Designing a minibinder against a Lachnospiraceae excisionase

The target was an excisionase from Lachnospiraceae, with this sequence: MLNLSEANQIYANSFEDTMTLLTVEDAADILMVGKNRIYELLNQGKIKGMRIGKSTWRIPKISIYQYIQTQSAL

The minibinder started from this sequence: GPPYPYVFEFDNEGDAKLAFMVMESGEKGDYEKPIEYLRKKSKDPEEYKKNVRRLIKVLKKLLKQLPPNSPQAKIVRKFIKILEKELQ

Predicted starting complex, target first:
Amino acid sequence: MLNLSEANQIYANSFEDTMTLLTVEDAADILMVGKNRIYELLNQGKIKGMRIGKSTWRIPKISIYQYIQTQSAL
Amino acid sequence: GPPYPYVFEFDNEGDAKLAFMVMESGEKGDYEKPIEYLRKKSKDPEEYKKNVRRLIKVLKKLLKQLPPNSPQAKIVRKFIKILEKELQ
């Protein structure tokens, strides 16, 4: 049986996995498109994006899956 | 690729994750899950308060990058209030 501290850490790690941030290349691979299409989607506000400093993009993985769901709503 | 007009800047990936967590939870109306996460991530009450203080700093920096009357700004302000209460 896990002690309380171990159970809490497992919960925290599992929740952290839902907040995975992708590179542009990873996002492009998931959507099976080129990197330029990812930048278009970011500019159009169709997927969420974040900057780390001035040059590094990160894209929440769940935003990519939410986008896929909107394209597959039928 | 080119910069975009509504870029939210963070000092590190950890801060970006925290900001994303707060925004996603608040958009769903869930103001408890980020608090529960910080409690479970923290080994003891002092680490909890340290993590709360860090999150407040991240959210204040994020708030400055948001339009003041946006739904996102309202979410962020509400989280800051809740987190500040955790420190009293």

All the structures and effects on binding described here are a prediction model's presumably reasonable guesses, and none was measured.

The first variant combined F20M and K33M, and the predicted effect was negative. In the binder's first helix, Phe20 had rested against the target's Met19, Met50, Pro60 and Ile62, while Lys33, in the second helix, lay against the target's Phe15. With the two methionines the model could not place the binder reliably, so neither could be singled out.

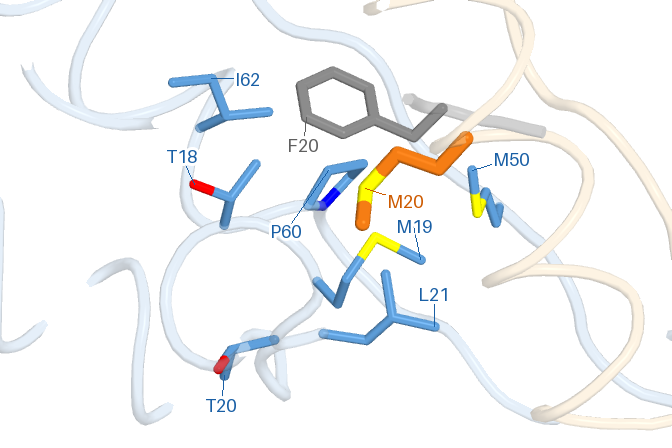
F20M near the target's Met19, Met50, Pro60 and Ile62, with the old side chain gray, the new one orange and the target's residues blue. Throughout, dashed lines are the polar contacts of just the one model drawn; only those that persist from model to model count as bonds in the text.

A16E with K40N was computed to be strongly unfavorable, and again no trustworthy pose emerged. The binder's Ala16, in the first helix, had grazed the target's Leu21, Met50 and Ile52, and its Lys40, in the second, had touched the target's Asn8 and Tyr11. Burying a glutamate among such greasy side chains is probably costly, although the asparagine may have contributed.

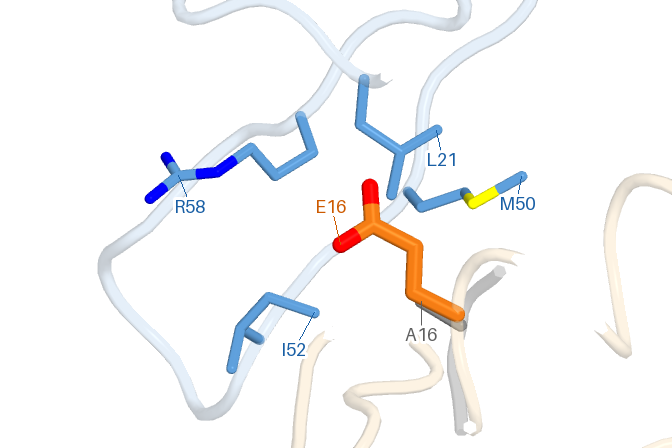
A16E, with the variant laid onto the earlier design's pose, near the target's Leu21, Met50, Ile52 and Arg58.

Next came E9D, and the modelled interface improved. Glu9, in the binder's first strand, had only brushed the target's Arg51, Gly53 and Lys54. Aspartate settled against Arg51 and formed a salt bridge with it, presumably because the shorter side chain held the same charge in a better place. This became the best design so far.

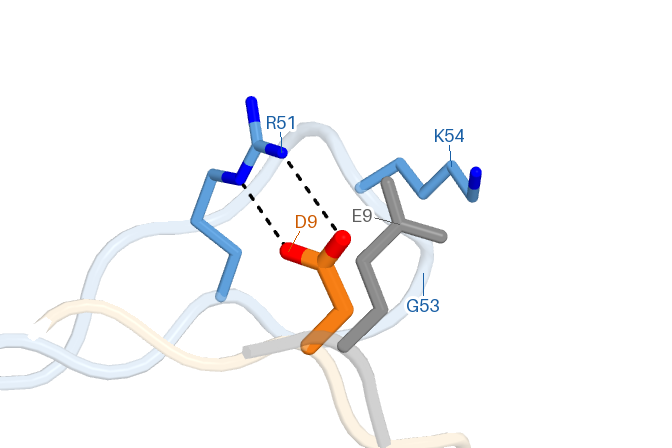
E9D beside the target's Arg51, Gly53 and Lys54.

K17R and K40R together were predicted to destabilize the complex. In the binder's first helix, residue 17 shifted from the target's Leu21 to Met19, while residue 40 kept the target's Tyr11 but traded Asn8 for Ala12. The binder's Glu36 also lost its hydrogen bond to that tyrosine. The charges were preserved, so the larger arginine head groups may have mattered, but the pair was dropped without either being isolated.

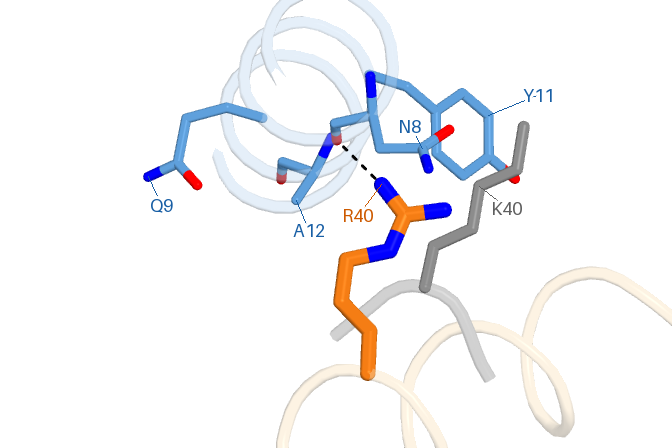
K40R near the target's Asn8, Gln9, Tyr11 and Ala12.

K33R left the prediction essentially unchanged and was not kept. Arginine lay against the target's Phe15 just as the binder's lysine had, and either offers a long hydrocarbon stem to an aromatic ring.

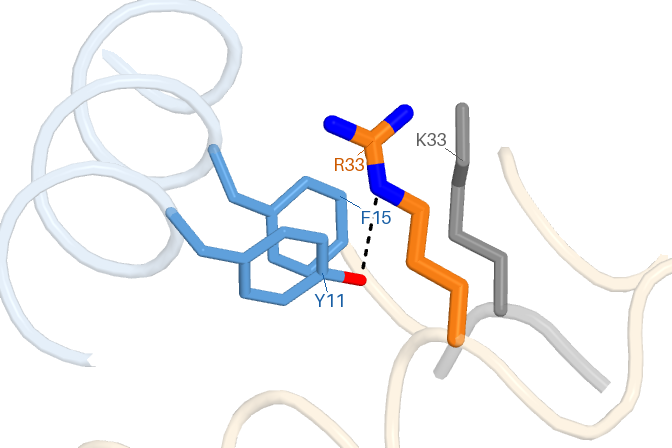
K33R beside the target's Tyr11 and Phe15.

A variant carrying D9R and A16P was much less likely to bind, by the model, which found no dependable pose. The binder's Asp9 had paired with the target's Arg51, and its Ala16 had sat against the target's Met50. Arginine would bring like charges together, and proline tends to disrupt a helix, so either could have been responsible.

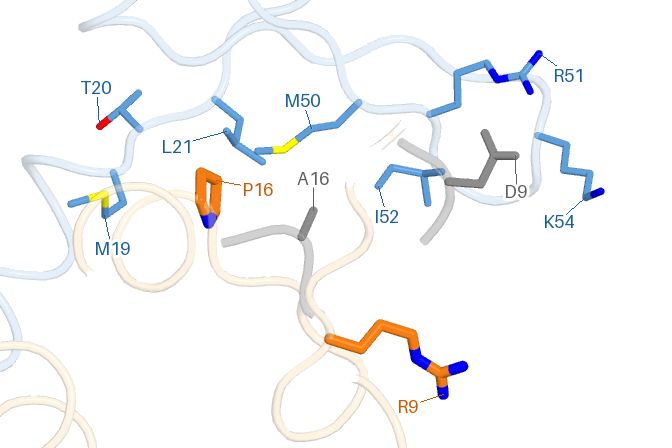
A16P and D9R, with the variant laid onto the earlier design's pose, near the target's Leu21, Met50, Arg51 and Ile52.

The replacement K28Q was computed to be about neutral and was left behind. Neither lysine nor glutamine at this position in the binder's first helix made lasting contact with the target.

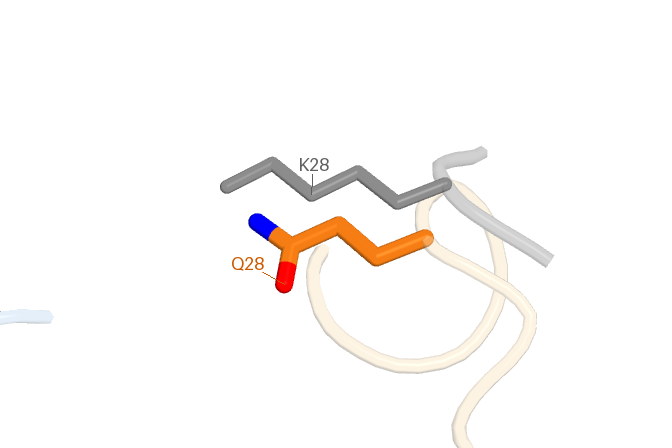
K28Q, with no target residue close enough to be drawn.

With F10M and K33E, the modelled interface deteriorated. Methionine in the binder's first strand kept the phenylalanine's contact with the target's Met50 and its backbone hydrogen bonds to Arg51 and Gly53, and the new glutamate still touched the target's Phe15. Elsewhere the binder gained packing on Met50 and Leu21, but its Phe20 left the target's Ile62, and its Glu36 lost the bond to Tyr11. The missing ring or the reversed charge may have unsettled the fit, and neither was kept.

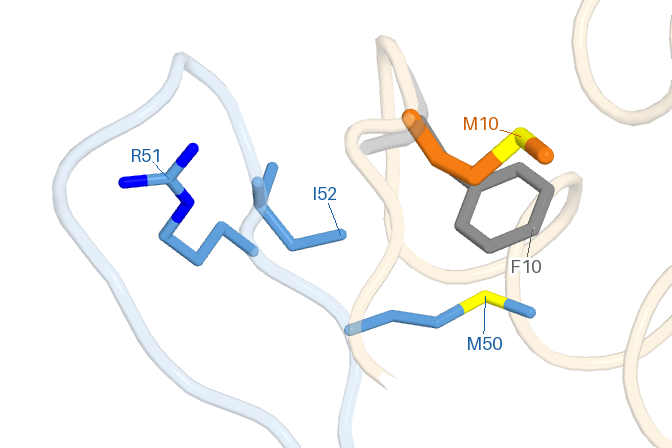
F10M near the target's Met50, Arg51 and Ile52.

For Y37I, the predicted effect was negative. From the binder's second helix, Tyr37 had covered the target's Ala12, Phe15 and Glu16 and hydrogen-bonded to that glutamate. Isoleucine, shorter and without a hydroxyl, reached only Phe15, and the bond from the binder's Glu36 to the target's Tyr11 disappeared too. The lost reach seemed the likely cost, and tyrosine stayed.

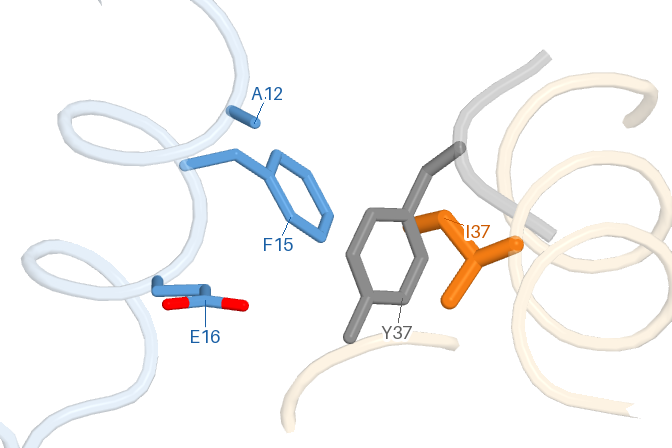
Y37I beside the target's Ala12, Phe15 and Glu16.

A16I was computed to be unfavorable. Where the binder's alanine had touched the target's Met50, isoleucine also reached Leu21, Ile52 and Arg58. Other contacts appeared nearby, yet the binder's Phe20 came away from the target's Ile62. More contact was not enough, then: a branched side chain may have wedged the helix out of place, which would fit a site with room only for something small. Alanine stayed.

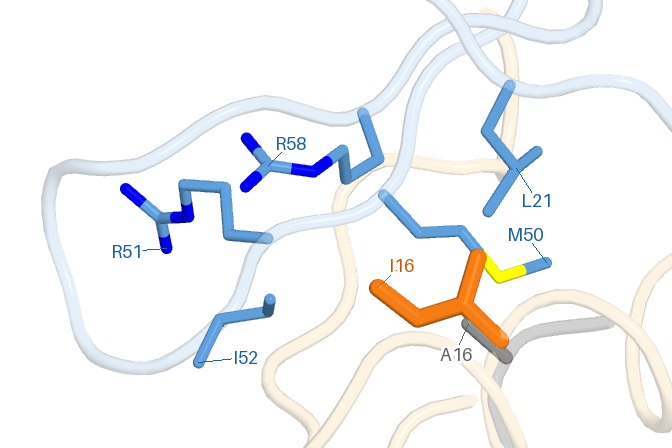
A16I among the target's Leu21, Met50, Arg51, Ile52 and Arg58.

F20L together with K40R was predicted to stabilize the complex. The binder's Leu20 kept the target's Met19, Met50 and Pro60, exchanging Ile62 for Thr18, while its Arg40 no longer held on to the target. The binder's Val7 gained the target's Gly49 and its Lys17 gained Met19, although its Tyr37 and Lys41 both let go of the target's Glu16. Leucine may have seated the first helix better in this hydrophobic patch, but the credit could not be divided. Both replacements passed into the best design so far.

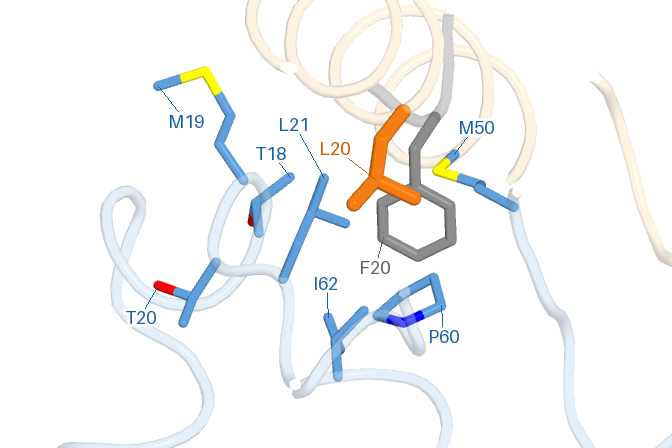
F20L near the target's Thr18, Met19, Met50, Pro60 and Ile62.

On this new background, K33R again made no real difference to the prediction. Both binder side chains leaned on the target's Phe15, and lysine remained.

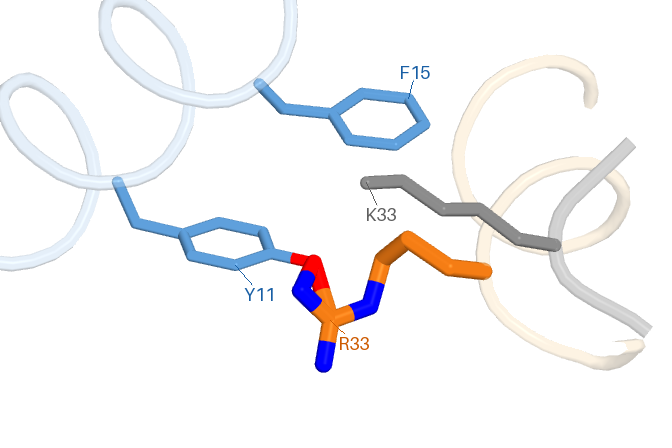
K33R near the target's Tyr11 and Phe15.

M21I made the design less likely to bind, by the model, and was discarded. Isoleucine in the binder's first helix touched the target's Phe15 and Met19 just as methionine had, and the binder's Ala16 gained contact with Met50. These contacts did not explain the decline, though a flexible, unbranched chain may fit this spot better.

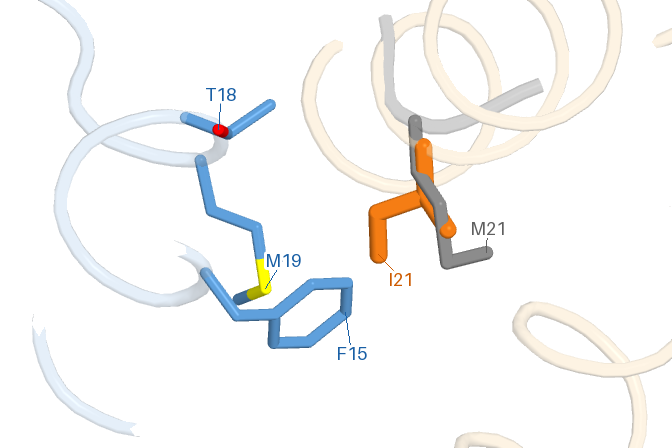
M21I beside the target's Phe15, Thr18 and Met19.

F8H was computed to be favorable. Both residues made the same backbone hydrogen bonds from the binder's first strand to the target's Gly49 and Arg51. What changed was the stretch just before them: the binder's Tyr4 gained a backbone hydrogen bond to the target's Asn43, its Pro5 met Gln44, and its Val7 met Leu42. Histidine may therefore have helped indirectly, by letting the N-terminal loop lie down on the target. This variant became the best design so far.

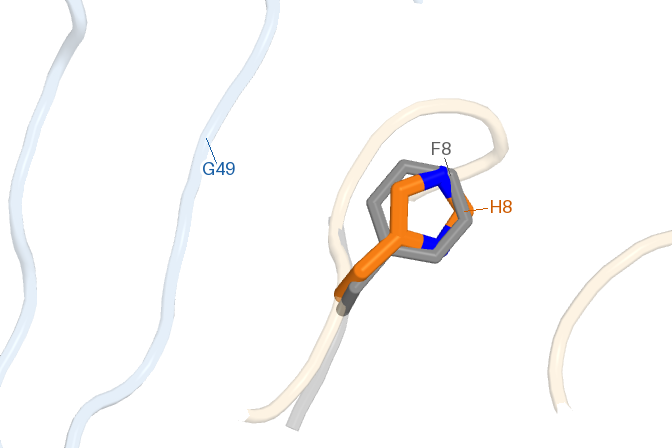
F8H beside the target's Gly49.

After E24F, the modelled interface deteriorated sharply. Glu24, in the binder's first helix, had formed a salt bridge with the target's Lys48, hydrogen-bonded to Gln66 and touched Ile62. Phenylalanine lay against Thr18 and Ile62 but could supply neither polar interaction, which probably accounted for much of the loss. The binder's Tyr4 also came off the target's Leu42 and Asn43. Glutamate was retained.

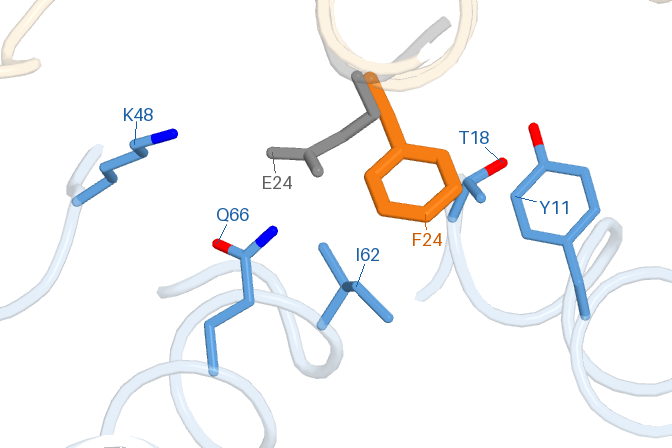
E24F near the target's Thr18, Lys48, Ile62 and Gln66.

The predicted effect of Y4E was strongly negative. In the binder's loop, Tyr4 had nestled against the target's Leu42, Asn43 and Trp57, with its backbone bonded to Asn43. Glutamate made no lasting contact, and the binder's Pro5 left the target's Gln44 and Gly45, while its Val7 left Leu42. The tyrosine ring seemed to anchor the loop, and it stayed.

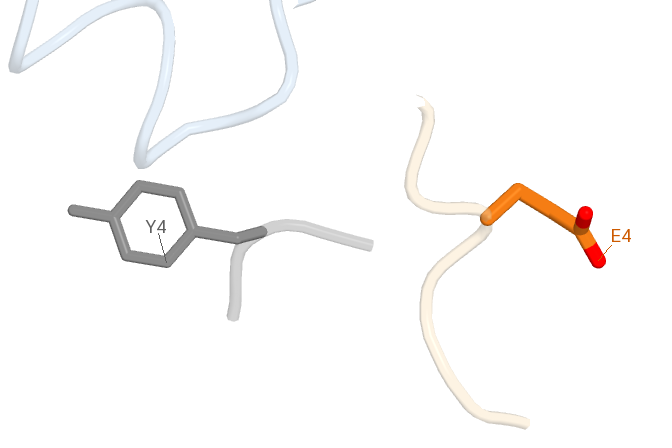
Y4E, with the old binder laid onto the new pose and no target residue close enough to be drawn.

Y4W with E27Y was predicted to destabilize the complex greatly, and was also set aside. Tryptophan missed the tyrosine's site, only skimming the target's Lys48, and the binder's Pro5 and Val7 lost the same contacts as before. At residue 27, in the binder's first helix, tyrosine gave up the glutamate's salt bridge to Lys48 and found no steady partner. Tryptophan may have been too bulky, but the lost charge could have mattered as much.

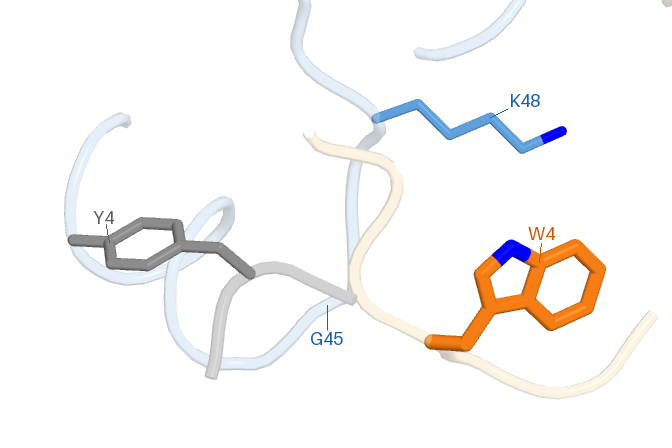
Y4W, with the old binder laid onto the new pose, near the target's Gly45 and Lys48.

Combining K28Q and K33R was computed to be highly unfavorable, although each had been neutral alone in earlier designs. The binder's residue 28 still stayed clear of the target, and residue 33 still touched the target's Phe15. Farther away, the binder's Tyr4, Pro5 and Val7 lost the contacts gained with F8H. Nothing at the replaced positions explained this, which suggested that the loop's modelled placement was fragile.

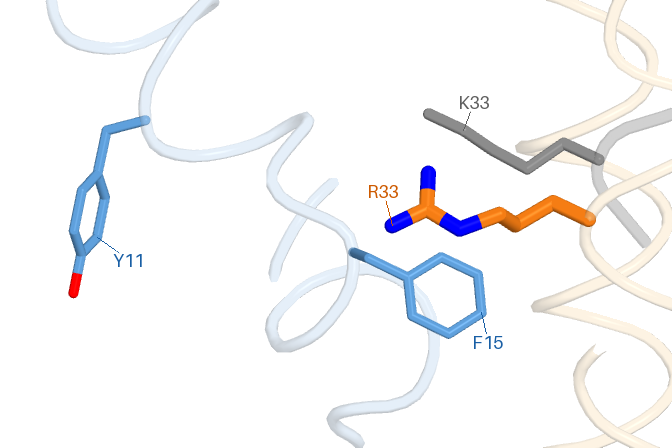
K33R next to the target's Tyr11 and Phe15.

The best design overall was therefore the one carrying F8H, E9D, F20L and K40R. It had a confidently modelled interface and was predicted to be far more likely to bind than the starting design. Its sequence was: GPPYPYVHDFDNEGDAKLALMVMESGEKGDYEKPIEYLRRKSKDPEEYKKNVRRLIKVLKKLLKQLPPNSPQAKIVRKFIKILEKELQ

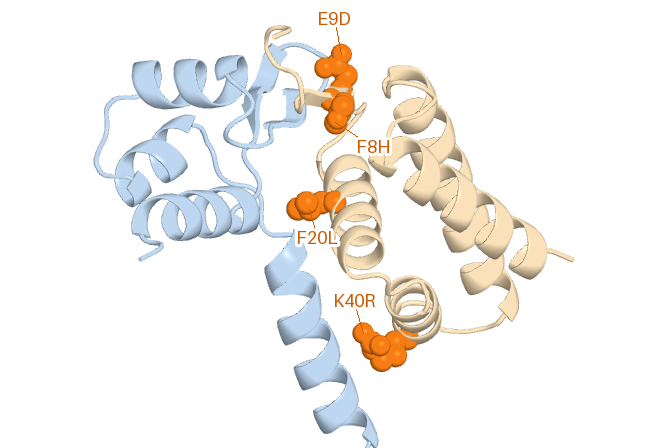
The whole final complex, with the target pale blue, the binder pale orange and the side chains that differ from the start shown as orange spheres.

What the predictions favored against this target was a binder strand whose backbone paired with the target's Gly49, Arg51 and Gly53. That strand did best with histidine at 8 and aspartate at 9, facing the target's Arg51, and with Val7 and Phe10 providing packing. Ahead of it, the binder's Tyr4 held the loop against the target's Leu42, Asn43 and Trp57.

On the binder's first helix, the predictions favored a small Ala16 and hydrophobic Leu20 and Met21 over the target's Phe15, Met19, Met50 and Pro60. Acidic residues flanked them, with the binder's Glu13 meeting the target's Arg58, and its Glu24 and Glu27 meeting Lys48. On the second helix, Tyr37 and a long side chain at 33 covered the target's Phe15. The changes to avoid, by the model, were bulk at binder position 16, isoleucine at 21 or 37, loss of the acid at 24, and anything that loosened the Tyr4 loop. Charge or proline at 16 and a positive residue at 9 also looked risky, though they were seen only in paired replacements.